Mutating a helical minibinder against Spx

The target is regulatory protein Spx from Opitutae bacteria, or possibly one domain of it. Its site spans helices and loops, and is rich in arginine and lysine, interspersed with serines and a few hydrophobic side chains. Every structure and binding outcome here comes from computational prediction, and none from measurement.

Target sequence: MSALTFYAHPKCSTCQKARDWLQRHGLAVIEKDIRTTPPSLAELRVMLQGQGGELRRLGNSSGIEYRALGLSAKLATMPEADFLRQLAGNGMLVKRPFLLGAGVALVGFREPAWAAALLKP

Starting binder, 70 residues: SEQHYEPSDKAWYQEYIREARAKIRRVFRYVRRHGMLRTRRGLRMLDNAVDELDDALNGFRNFKNYMASQ

In silico complex, binder last:
């Protein structure tokens, strides 16, 4: 069974919804606190590919630190590598929950998307 | 949580949500006008806009939960 890595914020309600959903469906994950252990640059690149190359989808765009850095306005002109390095250096900038492994790349909890990817007939 | 919200952040989230909804409408109009409603590109543009609204709503929920705990 391939390992799934679940990067989450312990106080985030969306992360709790995803955690409960994973438990209800018997899906084992290795959970990491996204605040102290952000996804690596390599993991962020895999997620970006899984999200159709859309950089905005990886960012915690409603988060206070993301706002303070003005990243939404900068995204149109910022090199991809620089954006990913910012995320790898500060987990509070990364959208959560962030689930990766076994050919699965999911960010933000959307139950239909998670079911389609993880609950196959 | 380690996030620190201020009461004035409420207005910011309300504006962000309003702007995200407006963007969905603009993207839908663009995709329709250019005949892209049944294309992978057009559907991806619409999904990206909806995802942005979802992020705004989740952010507002986190704000409200924080304020209720004070």
């Amino acid at each position: 069974m391939s390992a799934l890595t679940f990067y989450a914020h312990p106080k985030c309600s969306t992360c709790q919804k995803a955690r409960d959903w994973l438990q209800r469906h018997g899906l084992a994950v290795i959970e990491k606190d996204i605040r102290t252990t952000p996804p690596s640059l390599a993991e962020l690149r895999v997620m970006l590919q899984g999200q159709g190359g859309e950089l905005r989808r990886l960012g915690n765009s409603s988060g206070i630190e993301y706002r303070a850095l003005g990243l939404s306005a900068k995204l149109a002109t910022m090199p991809e590598a620089d954006f990913l390095r910012q995320l790898a250096g500060n987990g509070m900038l990364v959208k959560r929950p962030f689930l990766l492994g076994a050919g699965v790349a999911l960010v933000g909890f959307r139950e239909p998307a998670w079911a389609a990817a993880l609950l196959k007939p | 949580s380690e996030q620190h919200y201020e009461p004035s952040d409420k207005a910011w989230y309300q504006e962000y949500i309003r702007e995200a909804r407006a963007k969905i409408r603009r993207v839908f109009r663009y995709v329709r006008r250019h005949g892209m409603l049944r294309t992978r590109r057009g559907l991806r543009m619409l999904d990206n806009a909806v995802d942005e609204l979802d992020d705004a709503l989740n952010g507002f929920r986190n704000f409200k939960n924080y304020m209720a705990s004070q």

The binder meets Spx with an N-terminal loop and two helices. Each candidate is made from the best design so far, called the template, and compared with it. Mutations carry forward only when a candidate becomes the template.

The first candidate, E52G, removes a second-helix glutamate that forms a salt bridge with target R56. The predicted verdict is an equivalent binder. Glycine makes no lasting contact, while binder E2 pairs with target K11 and binder Y16 settles against target S61. The lost bridge seems dispensable, or offset by these gains.

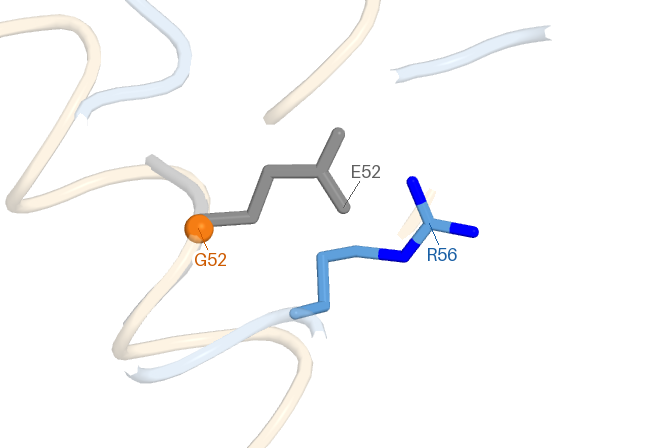
E52G beside target R56, with the old side chain gray, the new one orange and target residues blue. Dashes in these pictures mark polar contacts in a single prediction; only those that persist from model to model count as bonds in the text.

E2W replaces a loop glutamate that grazes target R35. Predicted binding is sharply down against the template. The variant cannot be placed reliably, perhaps because a bulky indole suits this basic patch poorly.

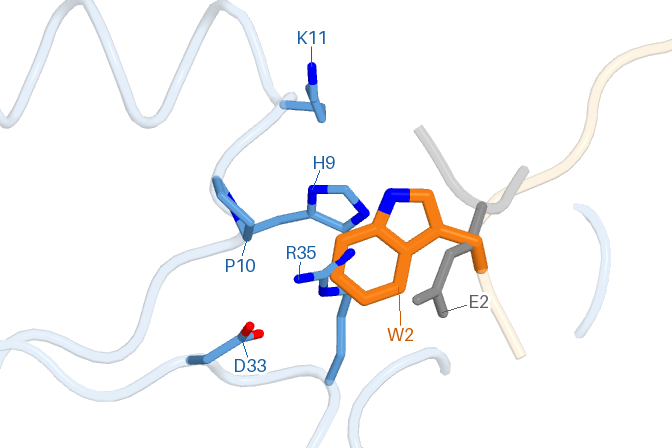
E2W overlaid on the template's pose, near target H9, K11 and R35.

N65V alters a second-helix asparagine that brushes target S13. The computed call is that binding is flat. Valine finds no regular partner, suggesting that this peripheral position contributes little.

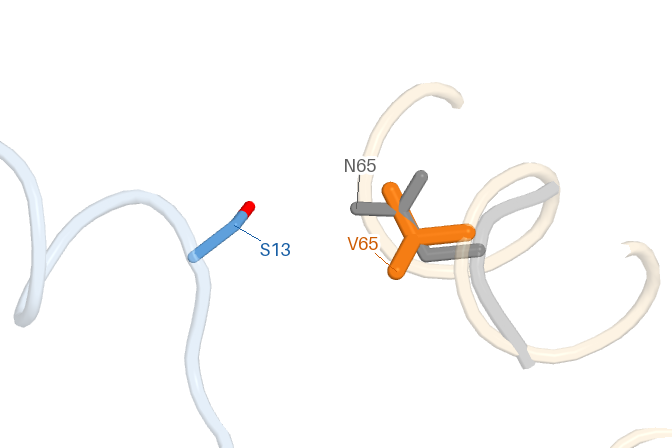
N65V beside target S13.

S1W and G59Y put aromatic rings in place of a loop serine resting on target K11 and a second-helix glycine skimming target S62. The modelled interaction suffers greatly, and no dependable pose emerges. Either ring might crowd a space that suits a small residue.

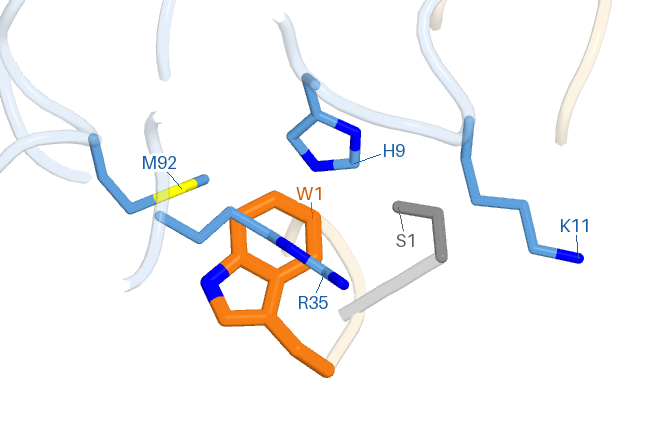
S1W overlaid on the template's pose, near target H9, K11, R35 and M92.

Q3E gives a negative charge to a loop residue lying against target M92. The predicted verdict is a much improved binder, which becomes the template. E3 holds no steady contact in this model, although binder Y16 now rests on target S61 and binder N62 on target C12. Attraction to the basic surface may help, but direct contacts do not explain the size of the gain.

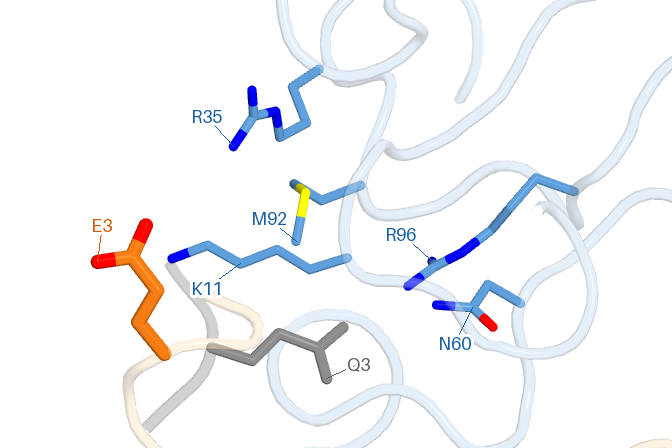
Q3E among target K11, R35, N60, M92 and R96.

D9N and D47F remove acids from both helices: D9 pairs with target R67, and D47 with target R57 and R110. Expected binding falls far below the template's. No trustworthy pose remains, plausibly because salt bridges are lost, though neither mutation is tested alone.

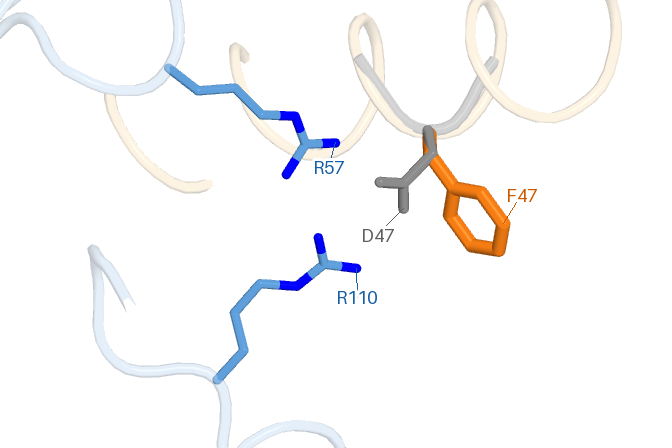
D47F overlaid on the template's pose, near target R57 and R110.

E2Y changes the loop glutamate, now grazing target M92, and K23R changes a first-helix lysine with no regular partner. The computed call is that binding is down. Y2 only brushes target H9 and M92, R23 stays unengaged, and binder N58 gains contact with target T14. As with E2W, trading an acid for a ring may be the cost, but K23R could contribute.

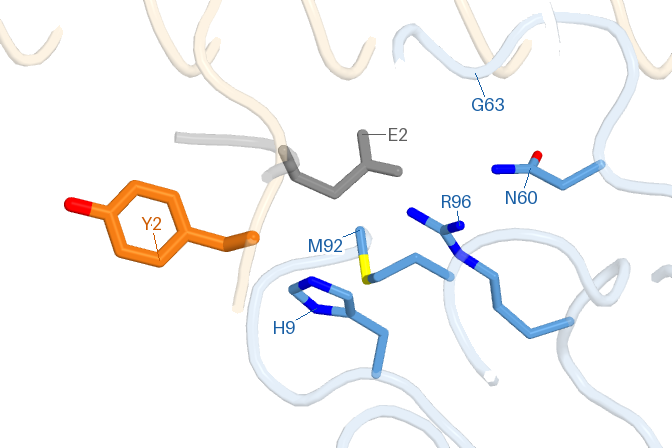
E2Y near target H9, M92 and R96.

E3S replaces the unengaged loop glutamate, while N62D alters a second-helix asparagine that touches target C12 and hydrogen-bonds to target S13. The modelled interaction is essentially unaffected, so the template stands. S3 lies against target I64, D62 keeps the asparagine's contacts, and binder E52 pairs with target R56. Position 3 may not require an acid, unless the mutations offset each other.

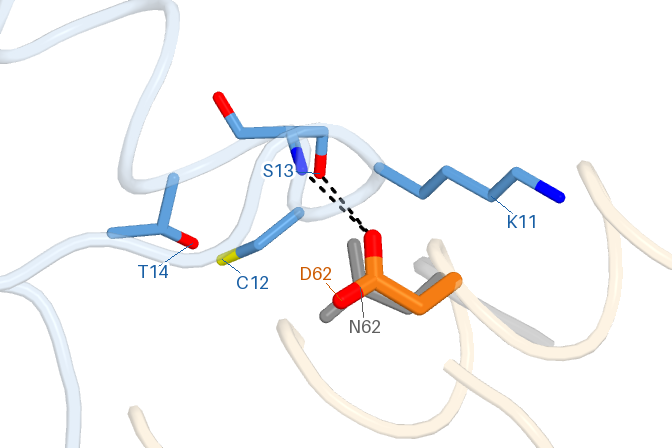
N62D beside target K11, C12, S13 and T14.

Y5F takes the hydroxyl from a loop tyrosine resting on target I64, and D51L replaces a second-helix aspartate bridging target R57 and K95. The predicted verdict is a severely impaired binder, with no reliable placement. Leucine cannot balance those positive charges, a plausible cause, although Y5F is not excluded.

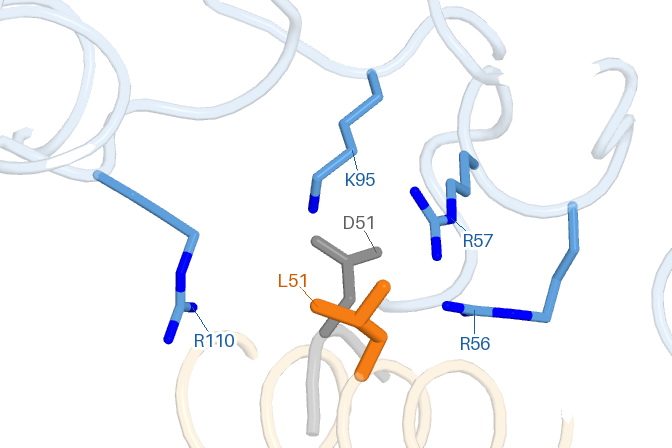
D51L among target R56, R57, K95 and R110.

D54P puts proline into the second helix, where aspartate only skims target R110. Predicted binding drops steeply relative to the template, and the pose becomes uncertain. Proline lacks the amide hydrogen that helical bonding needs, so a distorted helix is a likelier cause than the lost contact.

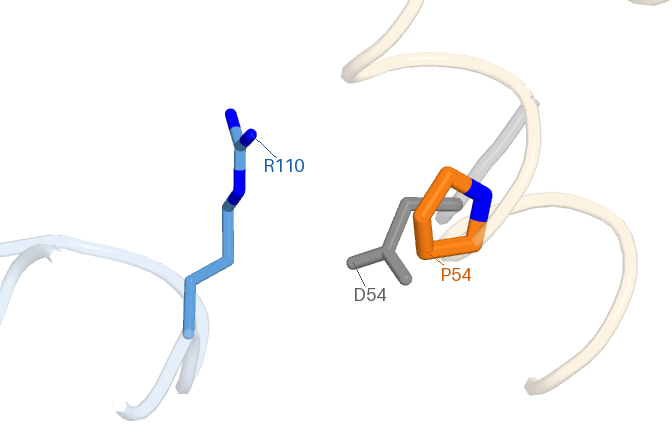
D54P beside target R110.

N48R replaces a second-helix asparagine that leans on target E54 and hydrogen-bonds to target R57. The computed call is that binding is far down. No convincing complex forms, possibly because a long, positive side chain crowds and repels R57.

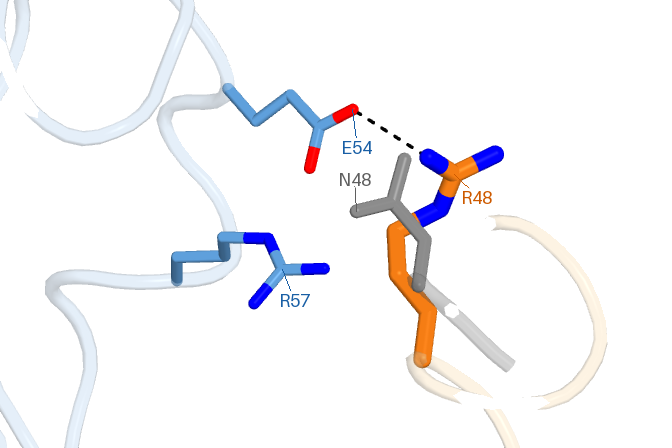
N48R near target E54 and R57.

Y13E exchanges a first-helix tyrosine that lies against target S62 and hydrogen-bonds to its backbone. The modelled interaction suffers badly, leaving no settled pose. Glutamate probably cannot reproduce the ring's fit and reach, however well its charge suits the wider site.

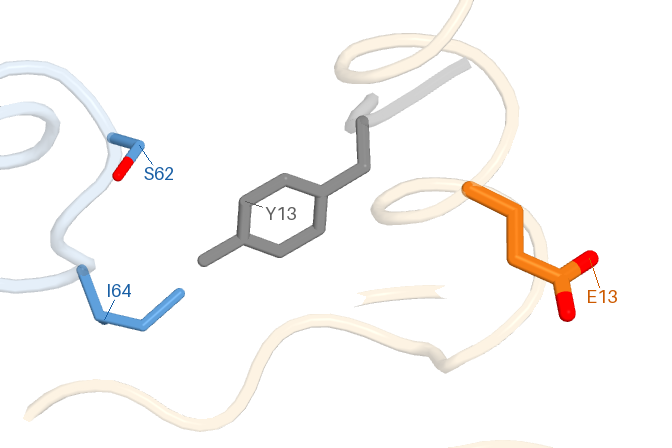
Y13E overlaid on the template's pose, near target S62 and I64.

D55L changes a second-helix aspartate whose backbone hydrogen-bonds to target S62. The predicted verdict is a greatly impaired binder that cannot be positioned with confidence. Leucine retains the backbone groups, so the likely problem is a hydrophobic side chain against this polar loop, to which the aspartate also bonds in the starting model.

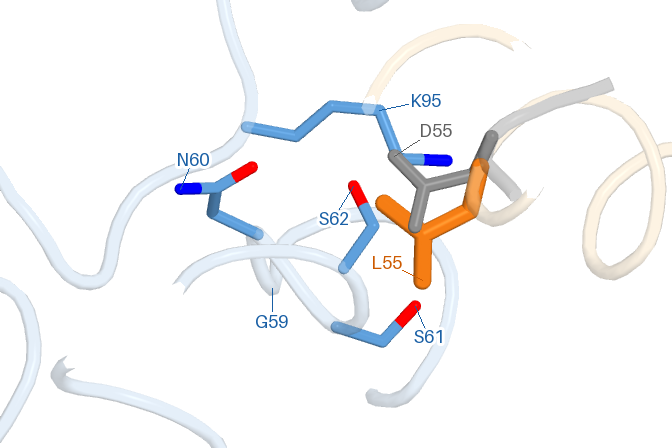
D55L overlaid on the template's pose, near target S61, S62 and K95.

N65R lengthens the second-helix residue that brushes target S13. Expected binding is level with the template's. Arginine touches and hydrogen-bonds to S13, and binder E52 pairs with target R56, but binder N62 loses its hold on target C12 and the S13 backbone. These changes may cancel.

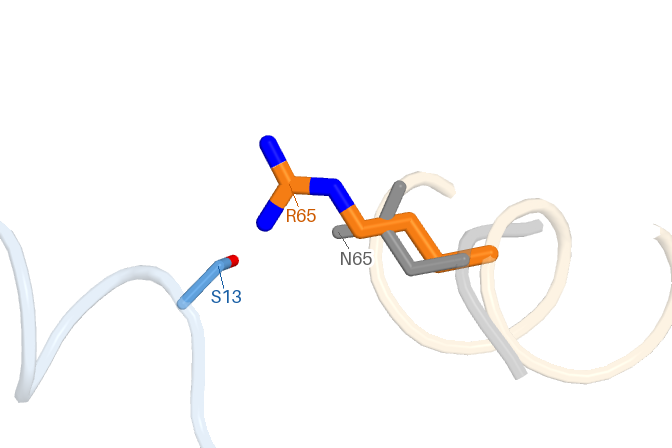
N65R beside target S13.

D51E extends the acid bridging target R57 and K95, while R61H replaces a second-helix arginine that hydrogen-bonds to target S13 and T14 near the like-charged K17. The computed call is that binding is sharply down. E51 merely grazes target R57, K95 and R110, and H61 scarcely reaches S13. Binder N48 and N62 also lose their packing against target E54 and C12, respectively. Either mutation could be unseating the helix.

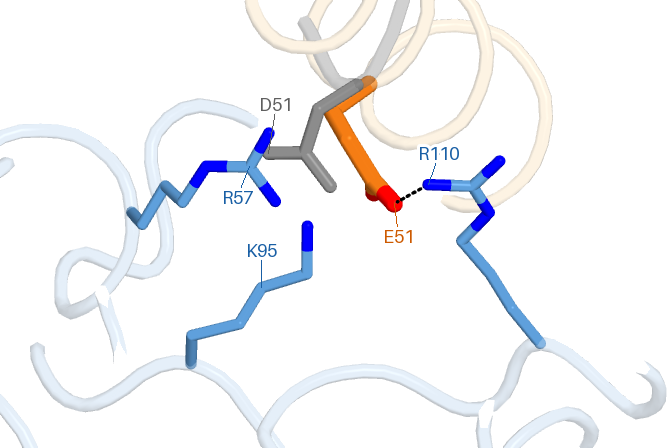
D51E among target R57, K95 and R110.

E2D shortens the loop acid grazing target M92, and N62D again changes the asparagine on target C12 and S13. The modelled interaction benefits, and this candidate becomes the template. D2 hydrogen-bonds to target H9, lies against K11 and forms salt bridges with K11 and R35, while D62 preserves the existing contacts. The shorter acid may fit this basic patch better, though neither mutation is isolated.

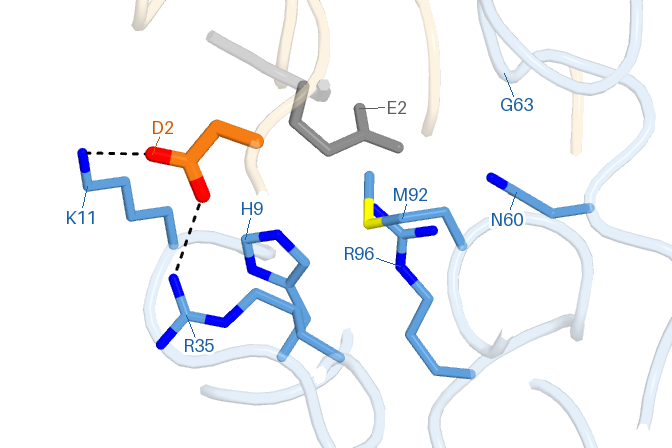
E2D near target H9, K11, R35 and M92.

Y16T removes a first-helix ring lying on target S61 and S62 and hydrogen-bonded to S61, while D51E lengthens the acid now pairing with target R57, K95 and R110. Predicted binding is far below the template's. T16 touches S62 and bonds to target R67 but leaves S61, and E51 keeps R57 and K95 but loses R110. Binder E19 and D55 gain bridges to R67 and K95, respectively, yet the binder's loop loses contacts with target H9, N60 and G63. Both candidates containing D51E fare poorly, suggesting that length matters here, although each carries another mutation.

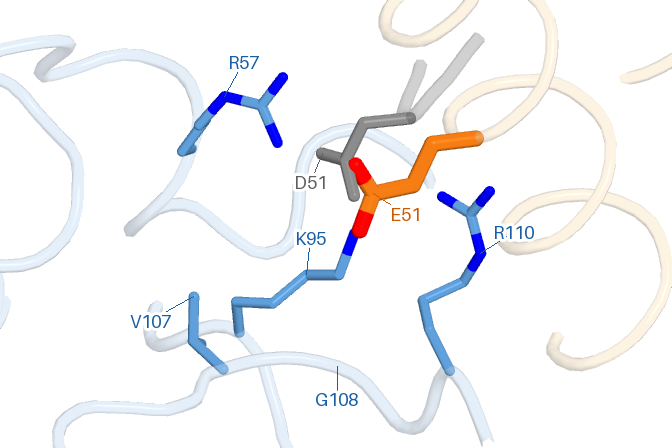
D51E near target R57, K95, V107, G108 and R110.

Y5E replaces the loop tyrosine on target I64, and R61K swaps the arginine near target K17 for another base. The computed call is that binding is heavily down, with no credible pose. Glutamate would be a poor partner for isoleucine, but the lysine's share is unknown.

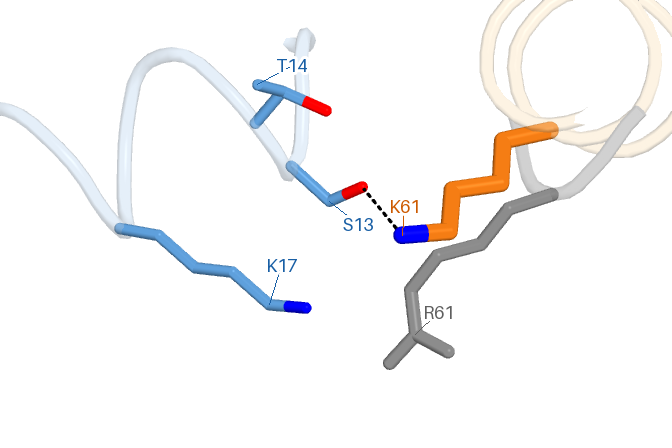
R61K near target S13, T14 and K17.

The best design overall carries E2D, Q3E and N62D. It is predicted to bind far better than the starting binder, and its interface is modelled with confidence.

Final sequence: SDEHYEPSDKAWYQEYIREARAKIRRVFRYVRRHGMLRTRRGLRMLDNAVDELDDALNGFRDFKNYMASQ

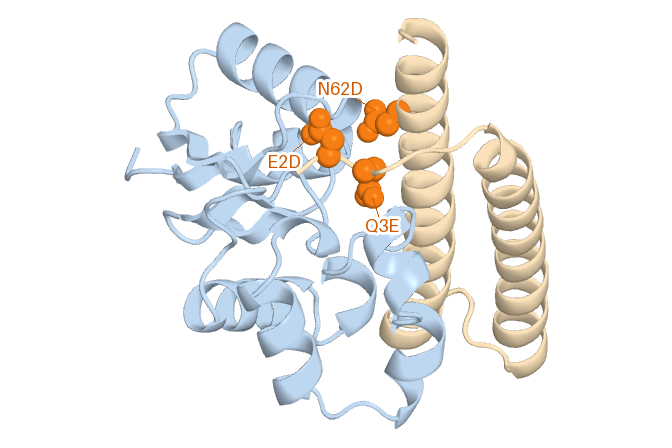
The final complex, with Spx pale blue, the binder pale orange and the side chains changed by E2D, Q3E and N62D as orange spheres.

The predictions favor a binder that meets this basic site with well-placed acids. On the second helix, D47 and D51 engage target R57 and R110, with D51 also reaching K95. Compact polar residues accompany them: N48 against target E54 and R57, D55 against target S61 and S62, and aspartate or asparagine at position 62 against target C12 and S13. In the binder's loop, D2 pairs with target K11 and R35, and in the final model E3 hydrogen-bonds to target N60 and the backbone of I64 and E65. The binder's aromatic Y5, W12, Y13 and Y16 cover the target stretch from S61 to R67, with binder D9 supplying a salt bridge to R67.

Binder positions 52 and 65 appear tolerant. The predictions disfavor tryptophan at position 2, glutamate at 13, arginine at 48, proline at 54 and leucine at 55. Less certainly, since the evidence comes from paired mutations, they also argue against rings at positions 1 and 59, replacing Y5, Y16 or R61, removing the acids at 9, 47 and 51, and lengthening D51.